Mutating a Minibinder Against a Marinovum Rap1a Immunity Protein Domain

The binder covers a mostly helical surface of a Rap1a immunity protein domain-containing protein from Marinovum sp. Aromatic and aliphatic side chains line this surface, interrupted by glycines that leave the backbone exposed. All structures and binding changes here are computed, and none is measured in the lab.

Target sequence: MKKILTSISLSIFAAQACAMTIDQFEKILTQEEQEFYLVGLADGIVMGNAVNAAFGNPVDMCIPANMTIGGAVVMNSESEKFQAIATTVKFSKEAMRLETNKSNQVAVSVYFGLRRLFPCR

Starting binder, 92 residues: SNKKLYALIFSYFGQLDALIVLAEKADPKNPKHMKLLGALIKALYQKIDEIMEEMEKEGFSEEDIQKVKDLLEEGLTEHIEEAIEIIKKKES

Co-folded model of the target and the binder:
Amino acid sequence: MKKILTSISLSIFAAQACAMTIDQFEKILTQEEQEFYLVGLADGIVMGNAVNAAFGNPVDMCIPANMTIGGAVVMNSESEKFQAIATTVKFSKEAMRLETNKSNQVAVSVYFGLRRLFPCR
Amino acid sequence: SNKKLYALIFSYFGQLDALIVLAEKADPKNPKHMKLLGALIKALYQKIDEIMEEMEKEGFSEEDIQKVKDLLEEGLTEHIEEAIEIIKKKES
């Protein structure tokens, strides 16, 4: 049963050649799946921002030093990992909700929403 | 556990979609941007390996593991091809 459900879920994701729309995200994913997706998405986006900073390139967003968005994978403390996940999910959802057109992609909406929530200036 | 496997798979899909966003922002004439995209692609292949290892720990058959691997790699290949097309349009 669990293997069949896993295979069905993976088949749905594998059939998507492009990034998931907000409408698809809301209709297809369970709440827990949505949260895991957003963690992975934010990790990738923030990795890009961190690499730009390291190479002296302009950063796309300025996340406060006392806030952890992304990077939970490198944390050793389960308490710190849980807090980073919760913060990442919270602000990724806030960023996504700034987009009113549900035909837009989650990834694009979260990216631009995070830039709006955490401007550099 | 199955919770860890779901976490790996769905975070992989999120990180996969980040590749498209970063390709859209990349300057193809900036080699640091191209290196970032390459590093993300490498990280995505490593995440696939982590998913396969977790499936082994959970006791999935080799047949099921190979099916999942093929699906994940197909999705990654399609996203890499899309990222390349995005970058090519900027060079035109």

Every mutation is in the binder. Each mutant is built from and compared with the baseline, the best design so far.

1. Problem: Binder Val21 rests against target Ala107, Val108 and Tyr111, Leu36 against Gly48 and Val51, and Phe60 against Lys3. Does V21K/L36V/F60N improve predicted affinity? Solution: No, it drops sharply, and the complex cannot be modelled reliably. Adding charge to one nonpolar contact while trimming others may be too costly.

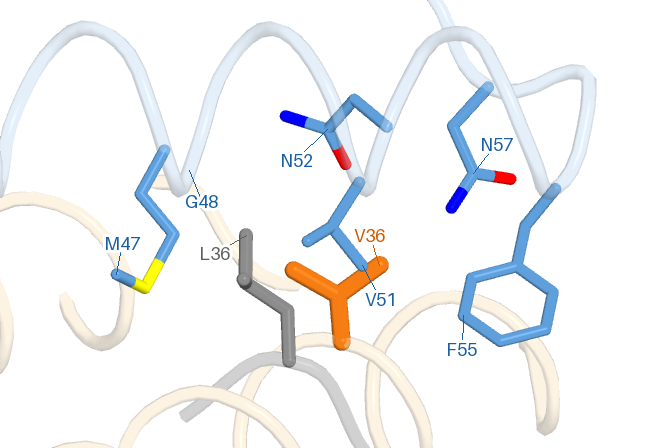
L36V near target Gly48 and Val51, with the old side chain gray, the new one orange and target residues blue. Each close-up shows one of several predicted models, with close polar atoms joined by dashes; the discussion ignores those that don't recur across predictions.

2. Problem: Binder Ala7 touches target Phe36, Phe10 lies among Phe13, Leu29, Glu33 and Phe36, and Glu82 grazes Ala17. Does predicted binding survive A7L/F10S/E82G intact? Solution: No, it weakens. Leu7 adds target Ile85, but Ser10 keeps only Phe36 and Gly82 has no lasting contact. Losing the ring probably leaves a hydrophobic patch unfilled.

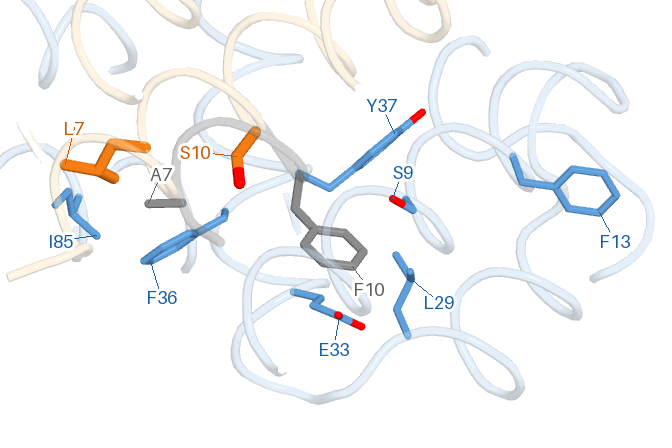
F10S and A7L near target Phe13, Leu29, Phe36 and Ile85.

3. Problem: Binder Phe13 sits against target Leu10, Phe13 and Tyr37, while Asn2 skims Lys2 and His79 skims Gln16 and Cys18. Is N2W/F13M/H79V expected to enhance or reduce affinity? Solution: Reduce it. No dependable pose emerges, though flexible methionine may suit those aromatic neighbors less well than a ring.

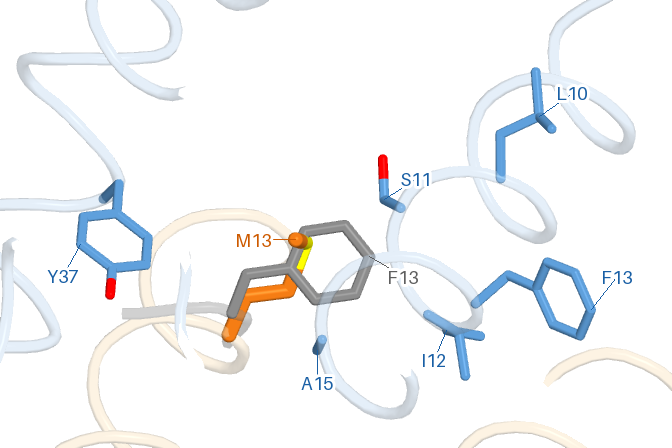
F13M near target Leu10, Phe13 and Tyr37.

4. Problem: Binder Gly14 lightly touches target Tyr37, Gly40 and Leu41, and Glu82 grazes Ala17. Is G14E/E82L predicted to bind more tightly or more loosely? Solution: Far more loosely, with its placement uncertain. Glycine lets helices approach closely, and there may be no room for glutamate.

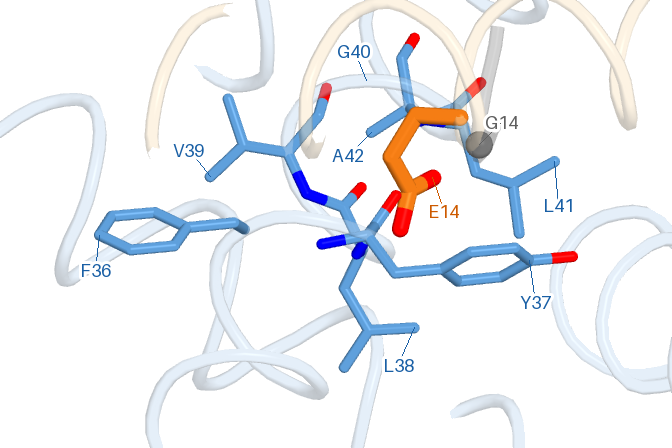
G14E laid onto the baseline pose, near target Tyr37, Gly40 and Leu41.

5. Problem: Binder Gly14 faces target Tyr37, Gly40 and Leu41, and His79 skims Gln16 and Cys18. With G14I/H79V, would predicted binding remain the same? Solution: No, it would fall steeply, leaving no reliable pose. Charged and nonpolar replacements for Gly14 both fare badly, suggesting a size limit, although neither is tested alone.

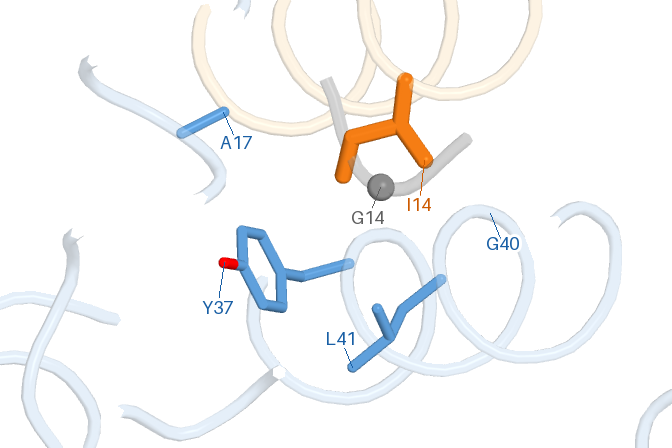
G14I near target Tyr37, Gly40 and Leu41.

6. Problem: Binder Ser11 brushes target Phe36, Tyr37 and Gly40, and Phe60 leans on Lys3. True or false: S11E/F60T changes predicted binding very little. Solution: True. Glu11 settles against target Phe36 and Val39, and Thr60 against Met1. Position 11 appears to have room for a longer side chain.

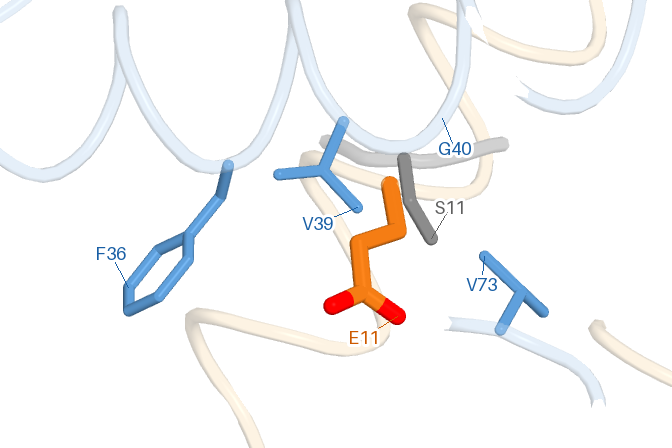
S11E near target Phe36 and Val39.

7. Problem: Binder Ser11 brushes target Phe36, Tyr37 and Gly40, while Asp17 touches Ala19 and hydrogen-bonds to Tyr37. Does S11T/D17S improve predicted affinity? Solution: No, it drops. Thr11 makes the same faint contacts, and Ser17 keeps the target Tyr37 bond while adding bonds to the backbone of Ala17 and Cys18. Binder Val21 loses target Val108, but the contacts do not clearly explain the decline.

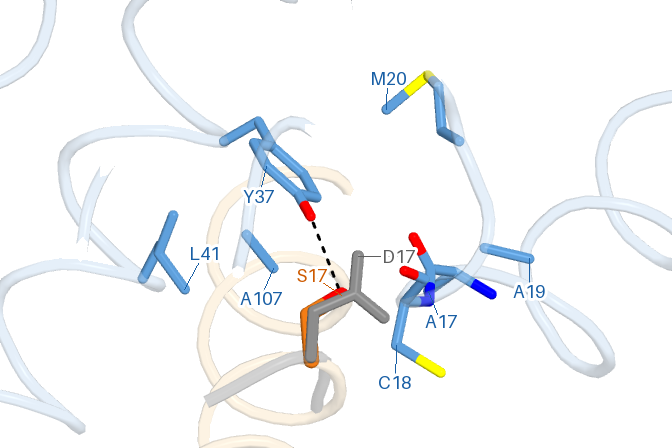
D17S near target Ala17, Cys18 and Tyr37.

8. Problem: Binder Asp17 bonds to target Tyr37, Leu71 grazes Leu10 and Ala14, and His79 skims Gln16 and Cys18. Does predicted binding survive D17E/L71I/H79V intact? Solution: No, it weakens greatly, and the pose is uncertain. Glutamate may overreach the tyrosine, but H79V, shared with two earlier losing mutants, is also suspect.

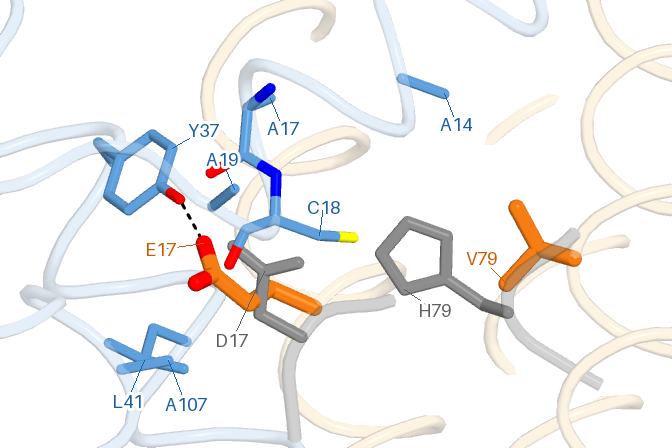
D17E and H79V near target Cys18, Ala19 and Tyr37.

9. Problem: Binder Ile9 grazes target Leu10, Phe10 lies among Phe13, Leu29, Glu33 and Phe36, and Lys25 touches Tyr111 near the like-charged Arg115. Is I9S/F10L/K25S expected to enhance or reduce affinity? Solution: Reduce it, with no trustworthy pose. As in mutant 2, the ring of binder Phe10 may be hard to replace.

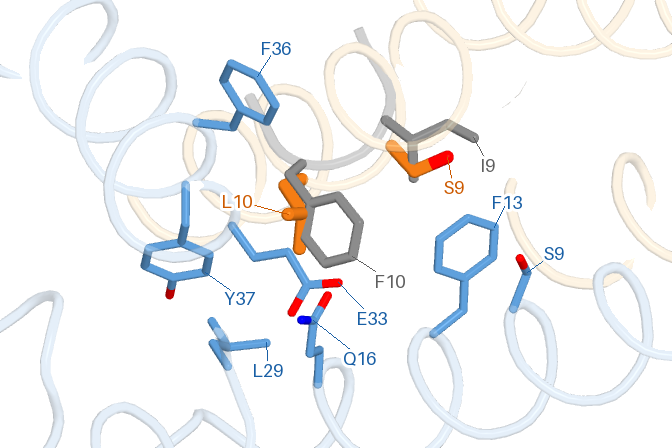
F10L and I9S near target Phe13, Leu29 and Phe36.

10. Problem: Binder Ser11 brushes target Phe36, Tyr37 and Gly40, Val21 meets Ala107, Val108 and Tyr111, and Leu71 grazes Leu10 and Ala14. Is S11Q/V21L/L71K a tighter or looser binder in the prediction? Solution: Neither; it roughly matches the baseline. Gln11 lies against target Val39 and Gly40, Leu21 adds Ile45, and Lys71 skims Gln16. The extra packing brings no clear net gain.

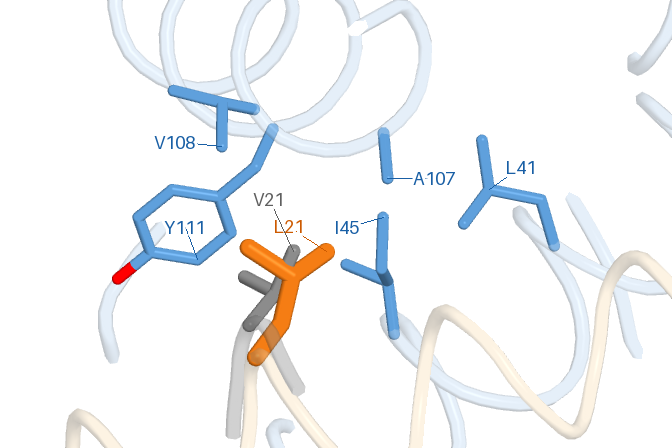
V21L near target Ile45, Ala107, Val108 and Tyr111.

11. Problem: Binder Val21 rests against target Ala107, Val108 and Tyr111, while Met52 has no regular target partner. With V21E/M52I, would predicted binding remain the same? Solution: No, it would decrease greatly, and no pose is dependable. Together with mutant 1, this suggests that the nonpolar site around position 21 resists either charge.

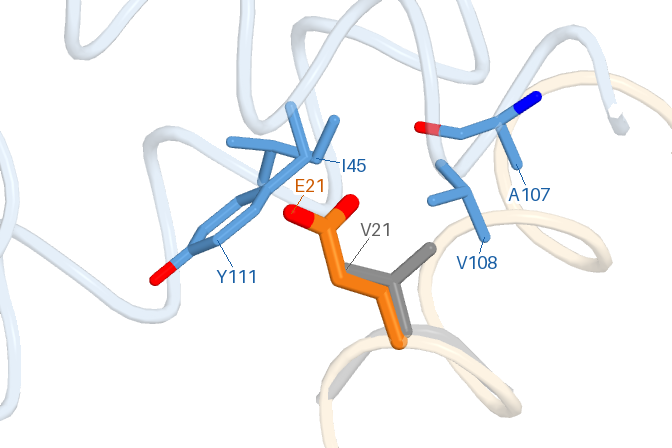
V21E laid onto the baseline pose, near target Ala107, Val108 and Tyr111.

12. Problem: Binder Ile9 grazes target Leu10, and Phe60 leans on Lys3. True or false: I9T/F60N changes predicted binding very little. Solution: False; it deteriorates. Thr9 loses contact and Asn60 only skims target Met1, though binder Ser11 gains a bond to the backbone of target Phe36. Lost nonpolar surface may matter, but mutant 6 tolerates threonine at position 60.

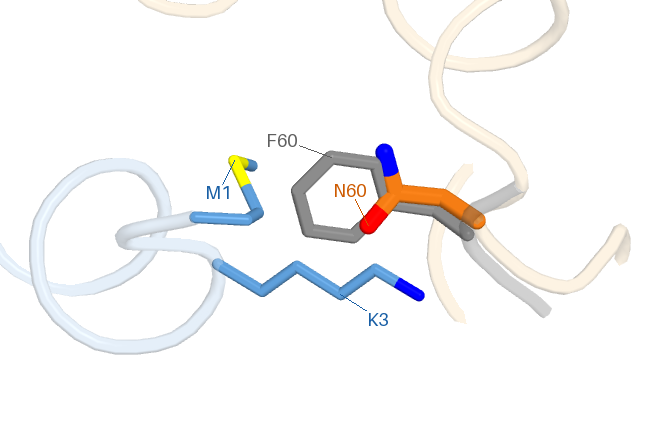
F60N near target Met1 and Lys3.

13. Problem: Binder Ser11 brushes target Phe36, Tyr37 and Gly40, and Val21 meets Ala107, Val108 and Tyr111. Does S11I/V21L improve predicted affinity? Solution: Yes, and this mutant becomes the baseline. Ile11 presses against target Phe36, and Leu21 trades Ala107 for Ile45. The pose shifts, bringing binder Ala23 to target Ile12, Lys32 to Asn57, and Glu24 into a hydrogen bond with Gln16. Larger hydrophobic side chains plausibly fill both sites better, although V21L brings no gain with its partners in mutant 10.

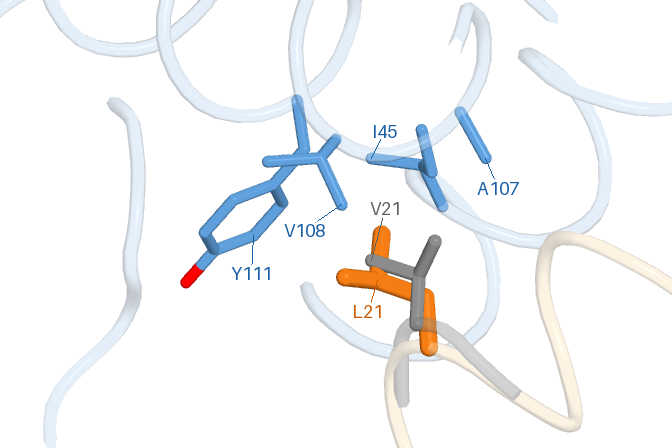
V21L near target Ile45, Val108 and Tyr111, with the old binder laid onto the new pose.

14. Problem: Binder Phe13 now lies against target Met20 and Tyr37, and Glu73 against Ile4. Does predicted binding survive F13Q/E73V intact? Solution: No, it weakens greatly. Gln13 bonds to the backbone of target Ser11 and touches Ala15 and Tyr37, while Val73 loses contact. The binder shifts, giving up its recent contacts with target Ile12, Gln16 and Asn57 despite a new salt bridge from its Lys25 to target Asp60. Polar contacts seem a poor substitute for the ring.

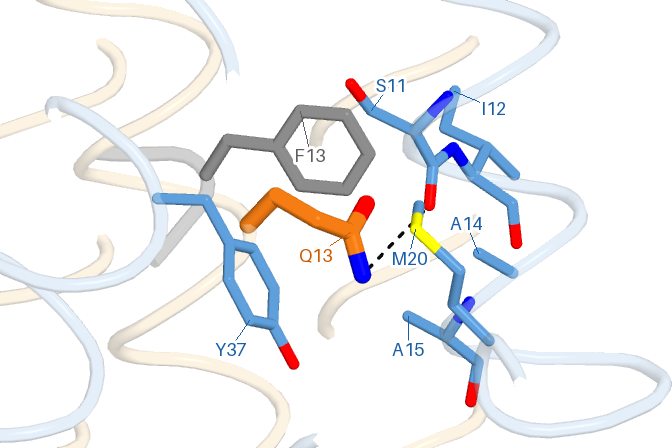
F13Q near target Ser11, Met20 and Tyr37.

15. Problem: Binder Gln15 rests on target Gly40, Glu24 hydrogen-bonds to Gln16, and Glu73 touches Ile4. Is Q15Y/E24A/E73Q expected to enhance or reduce affinity? Solution: Enhance it greatly, making this the new baseline. Tyr15 covers target Gly40 and Gly44, with a backbone-to-backbone hydrogen bond to Gly40, and binder Ile11 gains target Val39. Ala24 only grazes target Gln16, and Gln73 skims Ser7 and Ile8. A flat ring likely suits the exposed glycines, though removing two negative charges may also contribute.

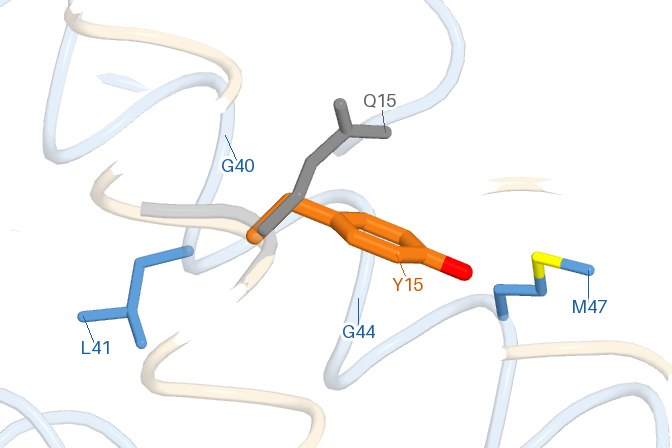
Q15Y near target Gly40 and Gly44.

16. Problem: Binder Asp17 bonds to target Tyr37, Ile20 touches Ile12, and Lys35 lies along Phe55. Is D17F/I20S/K35Y predicted to bind more tightly or more loosely? Solution: Far more loosely, with no reliable placement. Phenylalanine cannot supply aspartate's hydrogen bond and may crowd the site, while serine offers target Ile12 little nonpolar surface.

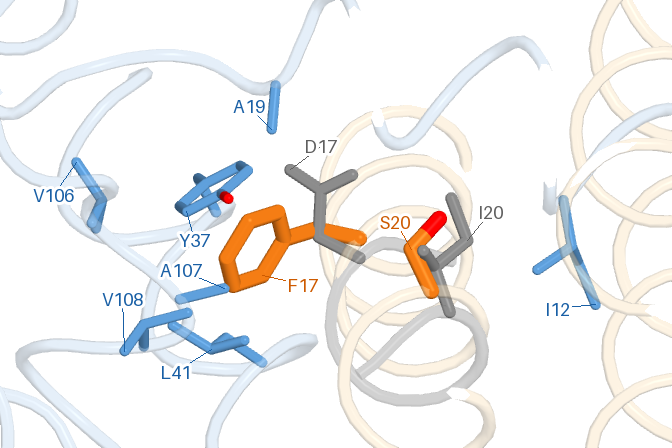
D17F and I20S laid onto the baseline pose, near target Ile12 and Tyr37.

17. Problem: Binder Ile11 contacts target Phe36, Val39 and Gly40, Lys25 meets Tyr111, and Ile41 meets Leu5 and Ile8. With I11W/K25A/I41F, would predicted binding remain the same? Solution: No, it would decrease. Trp11 hydrogen-bonds to target Asp43 but leaves Phe36, and neither Ala25 nor Phe41 holds a contact. The pose shifts, and lost packing at target Ile12 and Met47 may help outweigh new bonds to the backbone of Met20.

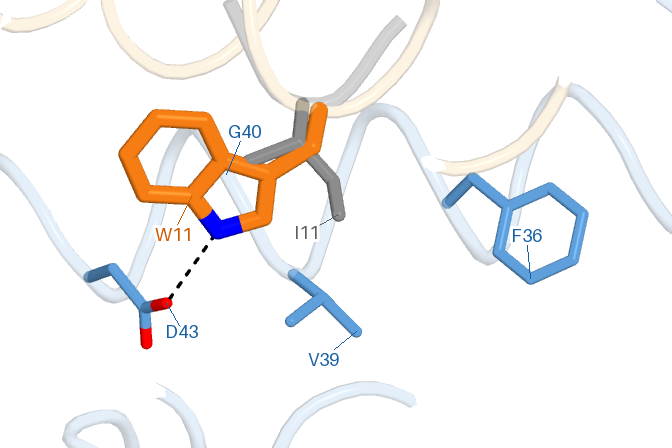
I11W near target Phe36, Val39 and Asp43.

18. Problem: Neither binder Leu71 nor Thr77 touches the target consistently. True or false: L71K/T77N changes predicted binding very little. Solution: False; it deteriorates badly. Lys71 reaches target Ile12 and Phe13, while Asn77 stays clear. In the shifted pose, binder Tyr15 loses its bond to target Gly40, Ala18 leaves Leu41, and Ala23 leaves Ile12. Mutant 10 tolerates L71K, so the cost may depend on the newer baseline or on T77N.

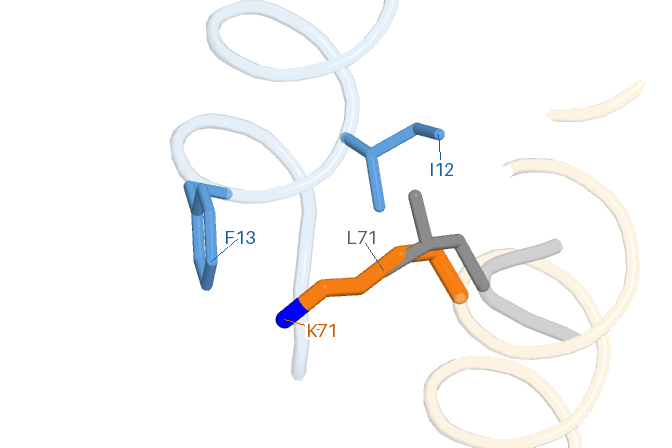
L71K near target Ile12 and Phe13.

19. Problem: Binder Ile11 contacts target Phe36, Val39 and Gly40, Leu22 grazes Gly44, Ile45 and Gly48, and Glu74 has a backbone hydrogen bond with Ser11. Does I11M/L22I/E74V improve predicted affinity? Solution: No, it holds about steady, and the baseline stays. Met11 keeps the same partners, Ile22 skims target Gly44 and Gly48, and Val74 only brushes Ser11. A new bond from binder Thr77 to the backbone of target Cys18 may offset the lost one.

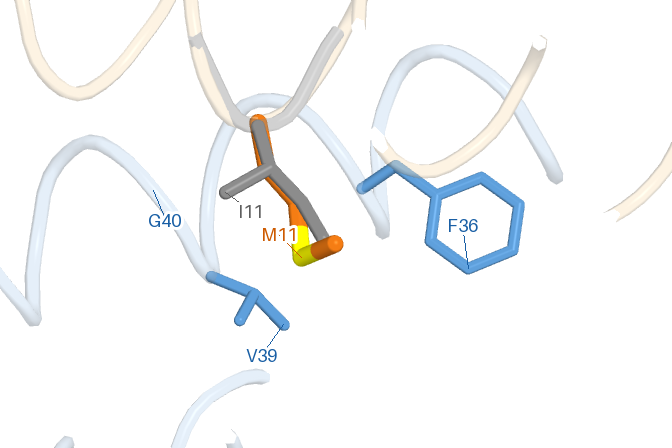
I11M near target Phe36, Val39 and Gly40.

The best design is mutant 15, which carries S11I/Q15Y/V21L/E24A/E73Q. It is predicted to bind far better than the start, with a confidently modelled interface.

Final binder: SNKKLYALIFIYFGYLDALILLAAKADPKNPKHMKLLGALIKALYQKIDEIMEEMEKEGFSEEDIQKVKDLLQEGLTEHIEEAIEIIKKKES

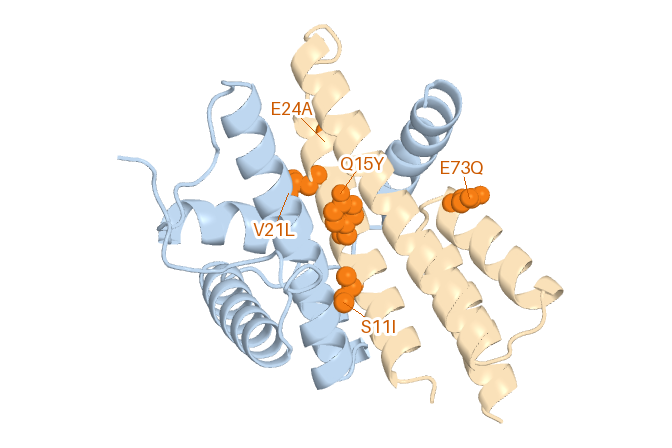
The final complex, with the target pale blue, the binder pale orange and side chains that differ from the start as orange spheres.

The predictions favor a close, largely nonpolar fit along the binder's first helix, though no mutation is tested alone. They favor phenylalanine at binder positions 10 and 13, against target Phe36 and Tyr37 respectively, and a medium hydrophobic side chain such as isoleucine or methionine at 11. They also favor glycine at 14, tyrosine at 15 over target Gly40 and Gly44, aspartate at 17 bonding to target Tyr37, and leucine at 21 against target Tyr111. In the second helix, binder Leu36, Leu40 and Ile41 cover target Val51, Met47 and Ile8 respectively.

The predictions argue against bulk at binder position 14, charge at 21, removing the rings at 10 and 13, and replacing Asp17. They also caution against trading nonpolar packing for new hydrogen bonds, which several weaker mutants gain.